Side-chain edits in a minibinder for ferrous iron transport protein A

The site on ferrous iron transport protein A from Betaproteobacteria poses a mixed chemical problem: a binder must cover nonpolar side chains on strands and loops while accommodating exposed backbone groups and nearby charges. All structures and binding effects here come from computation rather than measurement and may be mistaken.

Target, possibly one domain of the protein: MKQTDFTLTLEHMPLRKPCFVQAVQAPSHSPEWLRWLEEIGFIAGEQVMLVARGMPGSDPLVVRVGTSTFALRRAEAACVKVSMAPPGVTQ

Starting binder, 94 residues: QNLSKYGSDKPYPEDQLRKQAERFAEAMAGEAYEGNFEEAREIFRQFSKSLRKEFIKQLKIYIKNVPKYYKNNPEYAKKLKKVAKELLKWAESQ

Modelled complex:
């Protein structure tokens, strides 16, 4: 069993489990997703939570980022790397 | 101060408003299909006035297109259309 919070993406989080953005990594064929995701609030340290899934295939996903709610395609949510602790939490 | 310009509690640019409403309609109809009506209602309650209006418009369009979107799964399409209509009726009464 191998678990690292640094490899989790928002796409795979359980519903209603708060987590924190670590980074946004858009694929090379969709670099505009990085700009858009950062513009709507997916910035390192921001608290995020998956609140609903579409059917079938968990697409689109309803997510909360900060105090705002957005609907993302599954591929967009996969770009958002998350962890259970804020970035740079080591004391 | 995060630059969360397009959240559910803020005005959207027109092209982003329609795009978000389309996605919300699809996702929240799916929640209704799973029996999660209160979860879908809670999301709707957080919408701005403009997003509520556009969501209702897009949910009507989504419902009309469900038979085409899911022509390979008619039992799913039938149930989805039914529950999405129930969600629409509720949203329109708010």
């Amino acid at each position: 069993m191998k678990q690292t919070d640094f490899t989790l993406t928002l796409e795979h989080m359980p519903l209603r489990k708060p987590c924190f953005v670590q980074a946004v990594q858009a694929p090379s064929h969709s670099p505009e997703w990085l700009r858009w995701l950062e513009e709507i609030g997916f910035i390192a340290g921001e608290q995020v939570m998956l609140v609903a899934r579409g059917m079938p295939g968990s697409d689109p996903l309803v997510v909360r980022v900060g105090t705002s709610t957005f609907a993302l395609r599954r591929a967009e949510a996969a770009c958002v790397k998350v962890s259970m602790a804020p970035p740079g939490v080591t004391q | 101060q995060n630059l969360s310009k397009y959240g559910s509690d803020k005005p959207y640019p027109e092209d982003q408003l329609r795009k978000q409403a389309e996605r919300f309609a699809e996702a929240m109809a799916g929640e209704a299909y799973e029996g999660n009506f209160e979860e879908a209602r809670e999301i709707f309650r957080q919408f701005s006035k403009s997003l509520r209006k556009e969501f209702i418009k897009q949910l009507k369009i989504y419902i009309k297109n469900v038979p085409k979107y899911y022509k390979n799964n008619p039992e799913y399409a039938k149930k989805l259309k039914k529950v999405a209509k129930e969600l629409l009726k509720w949203a329109e009464s708010q």

Each variant is built from and compared with the best design so far. Edited residues belong to the binder, and their contact partners to the target.

The first variant combines L3G, F24M and E26H. Leu3 grazes target Glu39, Phe24 rests on Val62, Thr69, Phe70 and Ala71, and Glu26 meets Pro60 and pairs with Arg73. Predicted affinity falls. Met24 loses Val62, His26 the salt bridge, and Gly3 any steady contact. Reduced nonpolar coverage may contribute.

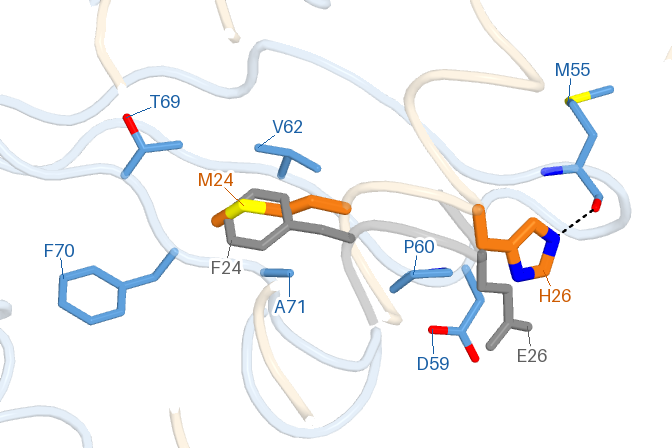
F24M and E26H near target Val62 and Pro60, with old side chains gray, new ones orange and target residues blue. The close-ups each come from a single predicted structure, whose polar contacts are dashed; the text goes by what most predictions agree on, which may be fewer bonds.

N2S, E26Y, G30E and E39A alter residues that respectively graze target Glu46, pair with Arg73, skim Arg53 and Met55, and lean on Arg16. The variant ranks lower. The salt bridge disappears, Ala39 only brushes Arg16, and Glu30 meets Met55, possibly crowding that loop.

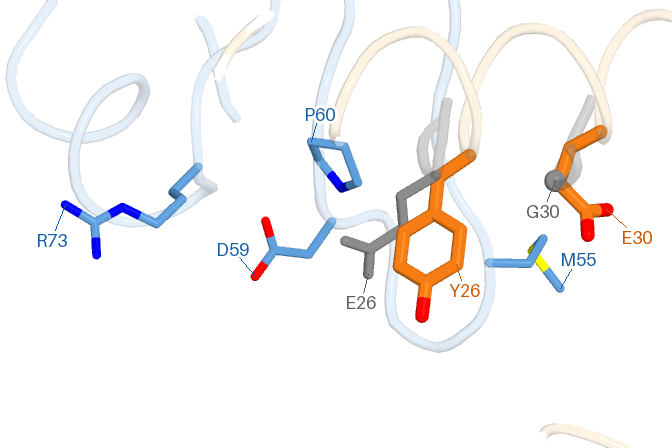
E26Y and G30E near target Met55, Pro60 and Arg73.

F24L, E34V and I43M replace the ring over the target strands, a contact with Met55, and one with Val51 and Val62. Computed binding goes down. Met43 adds Ala52, but Val34 scarcely reaches Met55 and Leu24 loses Thr69 and Phe70, suggesting that leucine covers too little surface.

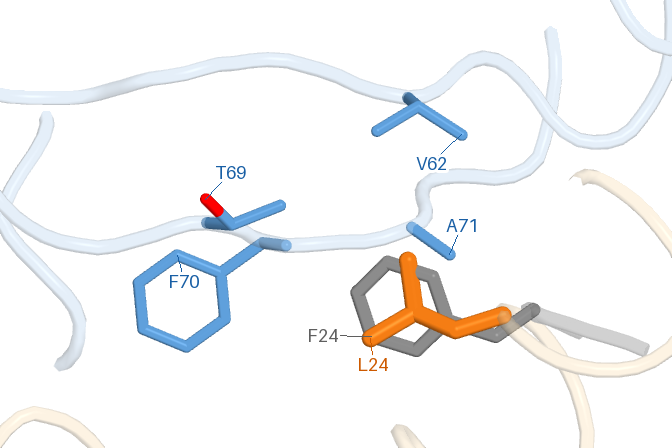
F24L beside target Val62, Thr69, Phe70 and Ala71.

R23E and A27E change first-helix residues touching target Pro60. Arg23 also hydrogen-bonds to the Ala71 backbone and pairs with Glu76, despite nearby Arg73. The edits are predicted to be severely damaging. No reliable bound arrangement emerges; repulsion between Glu23 and target Glu76 is one plausible cause.

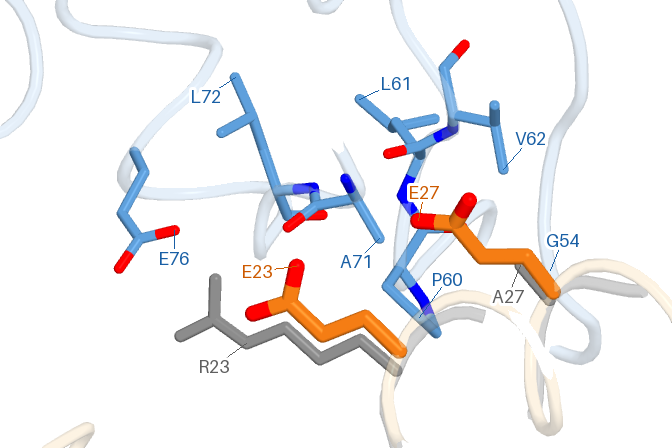
R23E and A27E laid onto the earlier pose, near target Pro60 and Glu76.

Next come S8L, E26Y and G30A. Loop residue Ser8 bonds backbone to backbone with target Thr69, Glu26 pairs with Arg73, and Gly30 skims Arg53 and Met55. Predicted affinity falls sharply. The binder's placement is uncertain, so contacts cannot explain the loss.

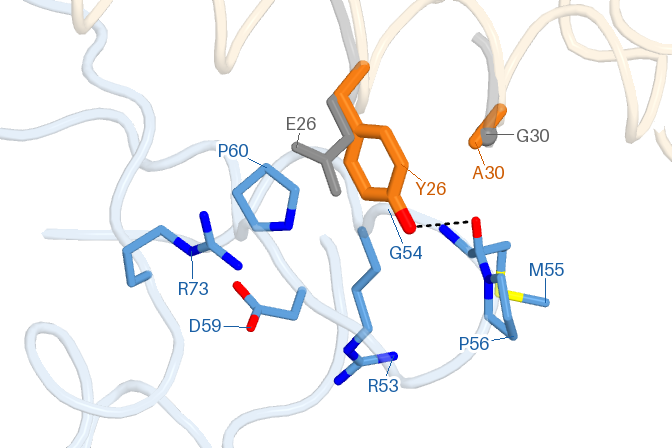
E26Y and G30A near target Arg53, Met55 and Arg73.

E34Q, E39I and Y76F affect three helices. Glu34 touches target Met55, Glu39 touches Arg16, and Tyr76 lies against Met55 and hydrogen-bonds to its backbone. This variant ranks higher and is carried forward. Gln34 keeps Met55, Ile39 makes only faint contacts, and Phe76 covers Met55 and Pro56. A nonpolar ring may suit that loop, though no edit is isolated.

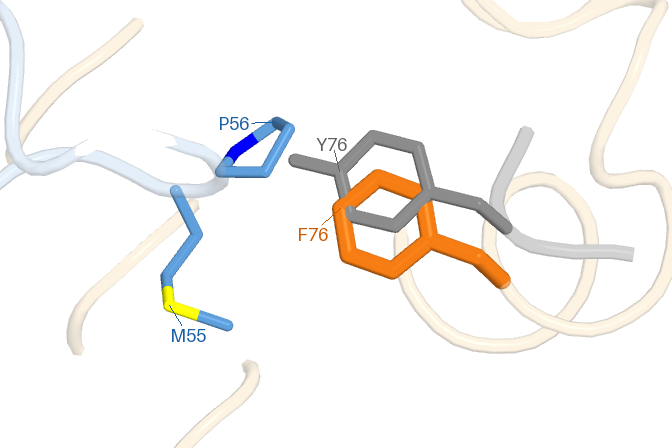
Y76F beside target Met55 and Pro56.

Y12M and E31A follow. Tyr12 touches target Phe70 and bonds to the Thr69 backbone, while Glu31 touches Ala52 and bonds to the Arg53 backbone. Computed binding goes up, and both edits are kept. Met12 has no steady partner and Ala31 only brushes its former ones, so contacts do not explain the gain. Avoiding a partly buried charge might help.

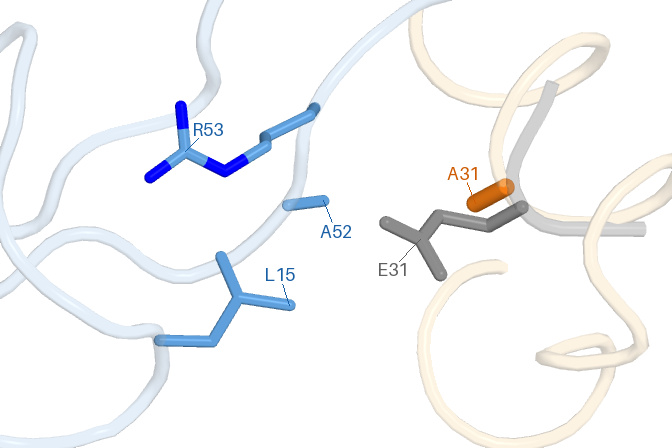
E31A beside target Ala52 and Arg53.

R23Y, E26L, Q34M and I39W replace the charged partners of target Glu76 and Arg73, a glutamine now bonded to the Arg53 backbone, and an isoleucine grazing Val51 and Ala52. The result ranks far lower, without a dependable pose. Losing several polar interactions together may leave the helix poorly anchored.

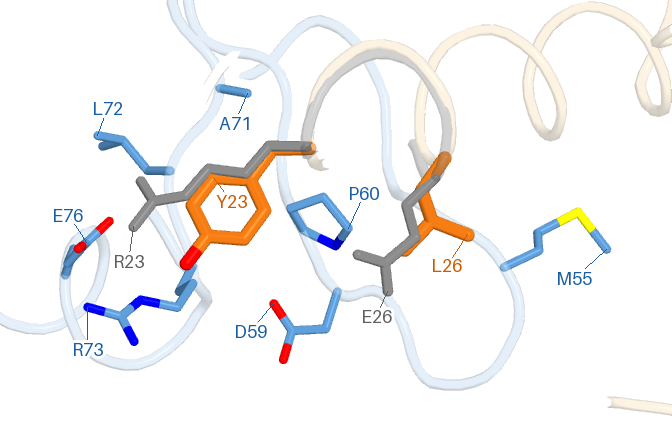
R23Y and E26L near target Pro60, Arg73 and Glu76.

Q16L, Q20M, F24I and G30F run along the first helix. Gln16 grazes target Trp36, Gln20 touches Phe70 and bonds to the Ala71 backbone, Phe24 spans the strands, and Gly30 skims Arg53 through Met55. Computed binding drops steeply. Met20 loses the hydrogen bond, Ile24 retains only Val62, and Phe30 meets Met55. Weaker strand contact probably contributes.

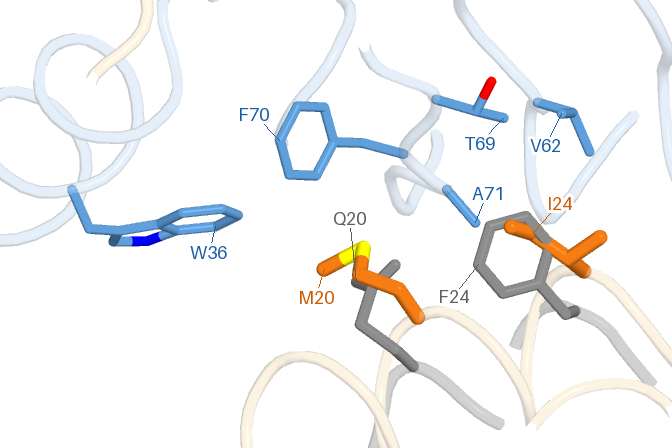
F24I and Q20M near target Val62, Phe70 and Ala71.

G30F recurs with Q34R. Gly30 lies beside target Met55, which Gln34 touches while bonding to the Arg53 backbone. The pair is predicted to be very damaging. Phe30 presses on Gly54 and Met55, Arg34 has no stable contact, and binder Tyr70 and Phe76 both lose Pro56. Bulk at position 30 may push this loop away.

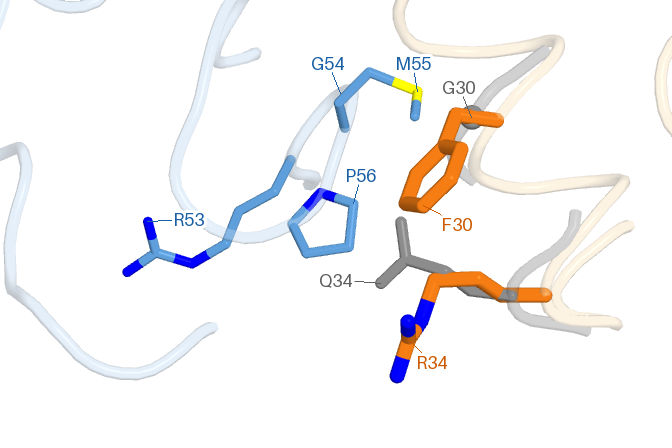
G30F and Q34R along target Arg53 through Pro56.

A27M, G30V and F76Q change an alanine on target Pro60, the glycine beside Met55, and the ring over Met55 and Pro56. Predicted affinity falls greatly, and the complex cannot be modelled with confidence. Crowding at position 30 or loss of the nonpolar ring could be responsible.

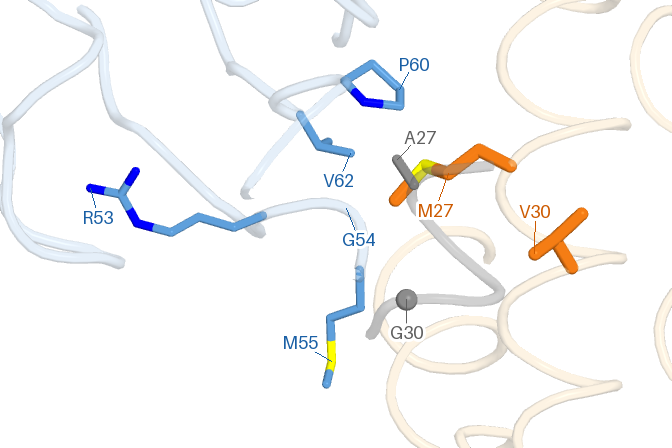
A27M and G30V near target Met55, Pro60 and Val62.

In D9H, N36E, F37M and Q46E, only Gln46 starts with a steady contact, a hydrogen bond to target Thr69. The set is predicted to be advantageous and is retained. His9 touches Thr67 and Ser68 and bonds to the Thr67 backbone, Glu36 and Glu46 form salt bridges with Arg16 and Arg64 respectively, and Met37 remains unengaged. Better charge matching is a likely contributor.

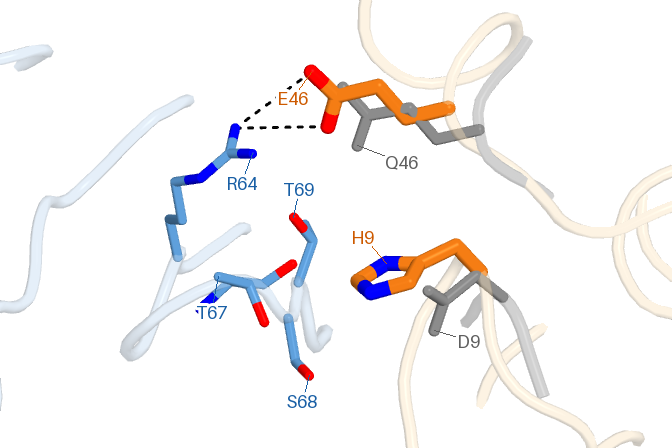
Q46E and D9H near target Arg64, Thr67 and Ser68.

L3H, A31W and I43F replace residues that respectively touch target Glu39, graze Ala52 and Arg53, and cover Val51 and Val62. The variant ranks lower. In a shifted pose, His3 bonds to target Glu46 and Trp31 to the Arg53 backbone, but Phe43 loses Val51, binder Phe24 loses Thr69, and the Arg16 salt bridge breaks. Larger side chains may displace established contacts.

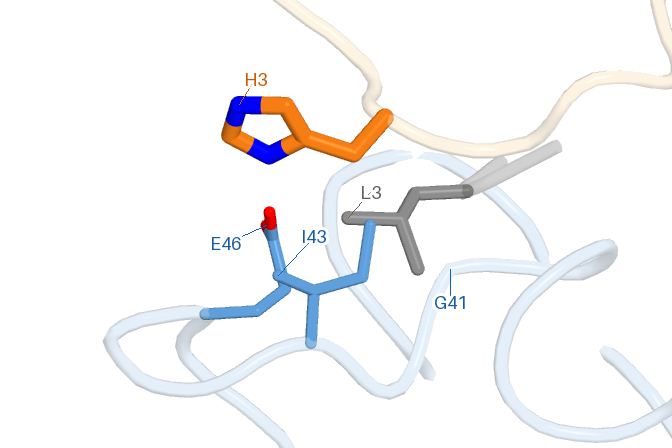
L3H near target Ile43 and Glu46, with the old binder laid onto the new pose.

S4N, A27Y and Y70W alter a serine brushing target Glu39 and Ile40, the alanine on Pro60, and a tyrosine on Pro56. They are predicted to be tolerated, with little change, and are not kept. Asn4 bonds to Ser68, Tyr27 adds Ala52 and Val62, and Trp70 holds Pro56. The pose shifts and loses the Arg16 bridge and Arg53 hydrogen bond, perhaps offsetting those gains.

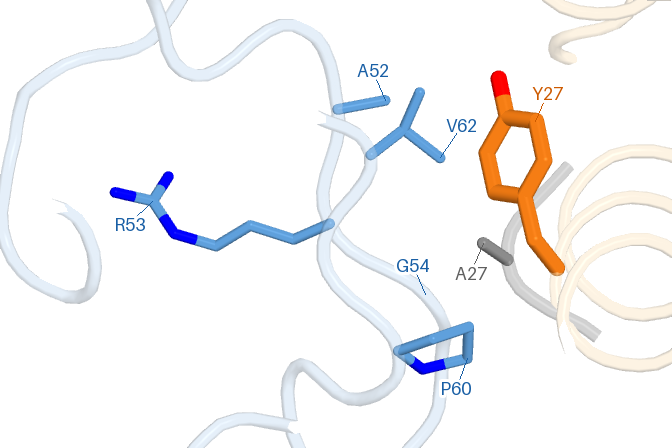
A27Y near target Ala52, Pro60 and Val62.

R23F and I43P replace the arginine bonded to target Ala71 and Glu76 and the isoleucine on Val51 and Val62. Computed binding goes down markedly. Phe23 still touches Pro60 and Ala71 but lacks those polar bonds, and Pro43 loses Val51. Both losses may matter, and proline could distort the second helix.

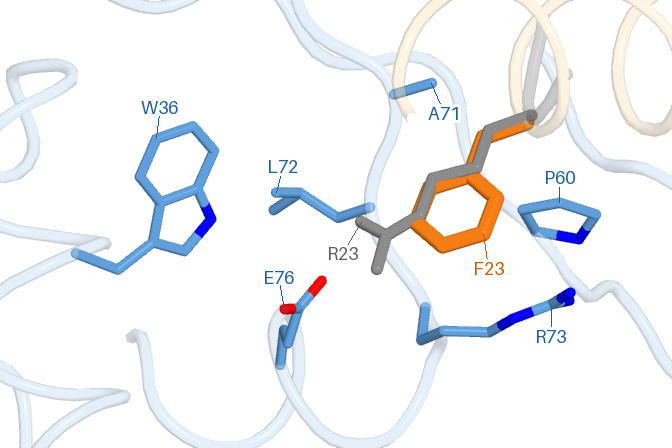
R23F near target Pro60, Ala71 and Glu76.

E26M and I39V change the partner of target Arg73 and an isoleucine now resting on Arg16. Predicted affinity is about unchanged, and the best design so far stands. Met26 keeps Pro60 without the salt bridge, while Val39 makes only light contacts. That bridge therefore seems dispensable here, and is a doubtful explanation for earlier losses.

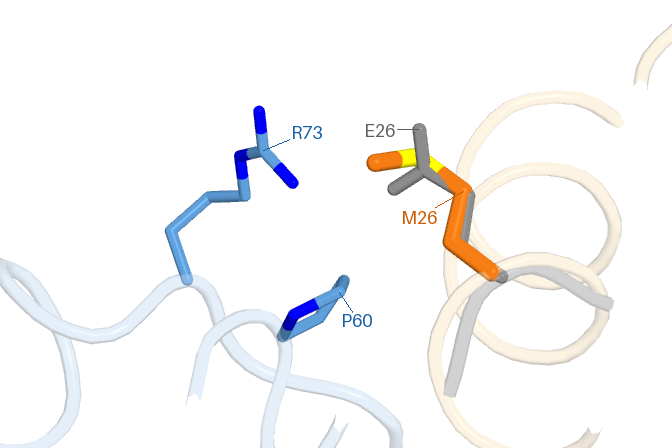
E26M beside target Pro60 and Arg73.

The overall best design carries D9H, Y12M, E31A, E34Q, N36E, F37M, E39I, Q46E and Y76F. It ranks far higher than the start, with a confidently predicted interface.

Final binder: QNLSKYGSHKPMPEDQLRKQAERFAEAMAGAAYQGEMEIAREIFREFSKSLRKEFIKQLKIYIKNVPKYYKNNPEFAKKLKKVAKELLKWAESQ

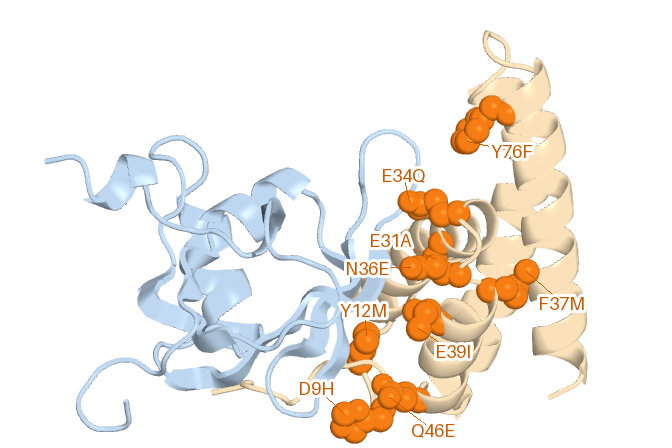
The final complex, with the target pale blue, the binder pale orange and side chains differing from the start as orange spheres.

The predictions favor a binder whose first helix sets an aromatic Phe24 over target Val62 and Thr69 through Ala71, with Gln20 and Arg23 bonding to the Ala71 backbone and Arg23 pairing with Glu76. Around this core, they favor nonpolar Ile43 on target Val51 and Val62, rings at binder positions 70 and 76 against the Pro56 loop, and acids at 36 and 46 facing Arg16 and Arg64. Binder Ser8, His9 and Gln34 add hydrogen bonds to the target backbone, while positions 26 and 27 allow some variation.

Because edits always come in groups, individual preferences remain inferences. Still, every variant that replaces binder Arg23, Phe24 or Ile43, or puts a side chain at Gly30, ranks lower, so the predictions favor leaving these residues intact.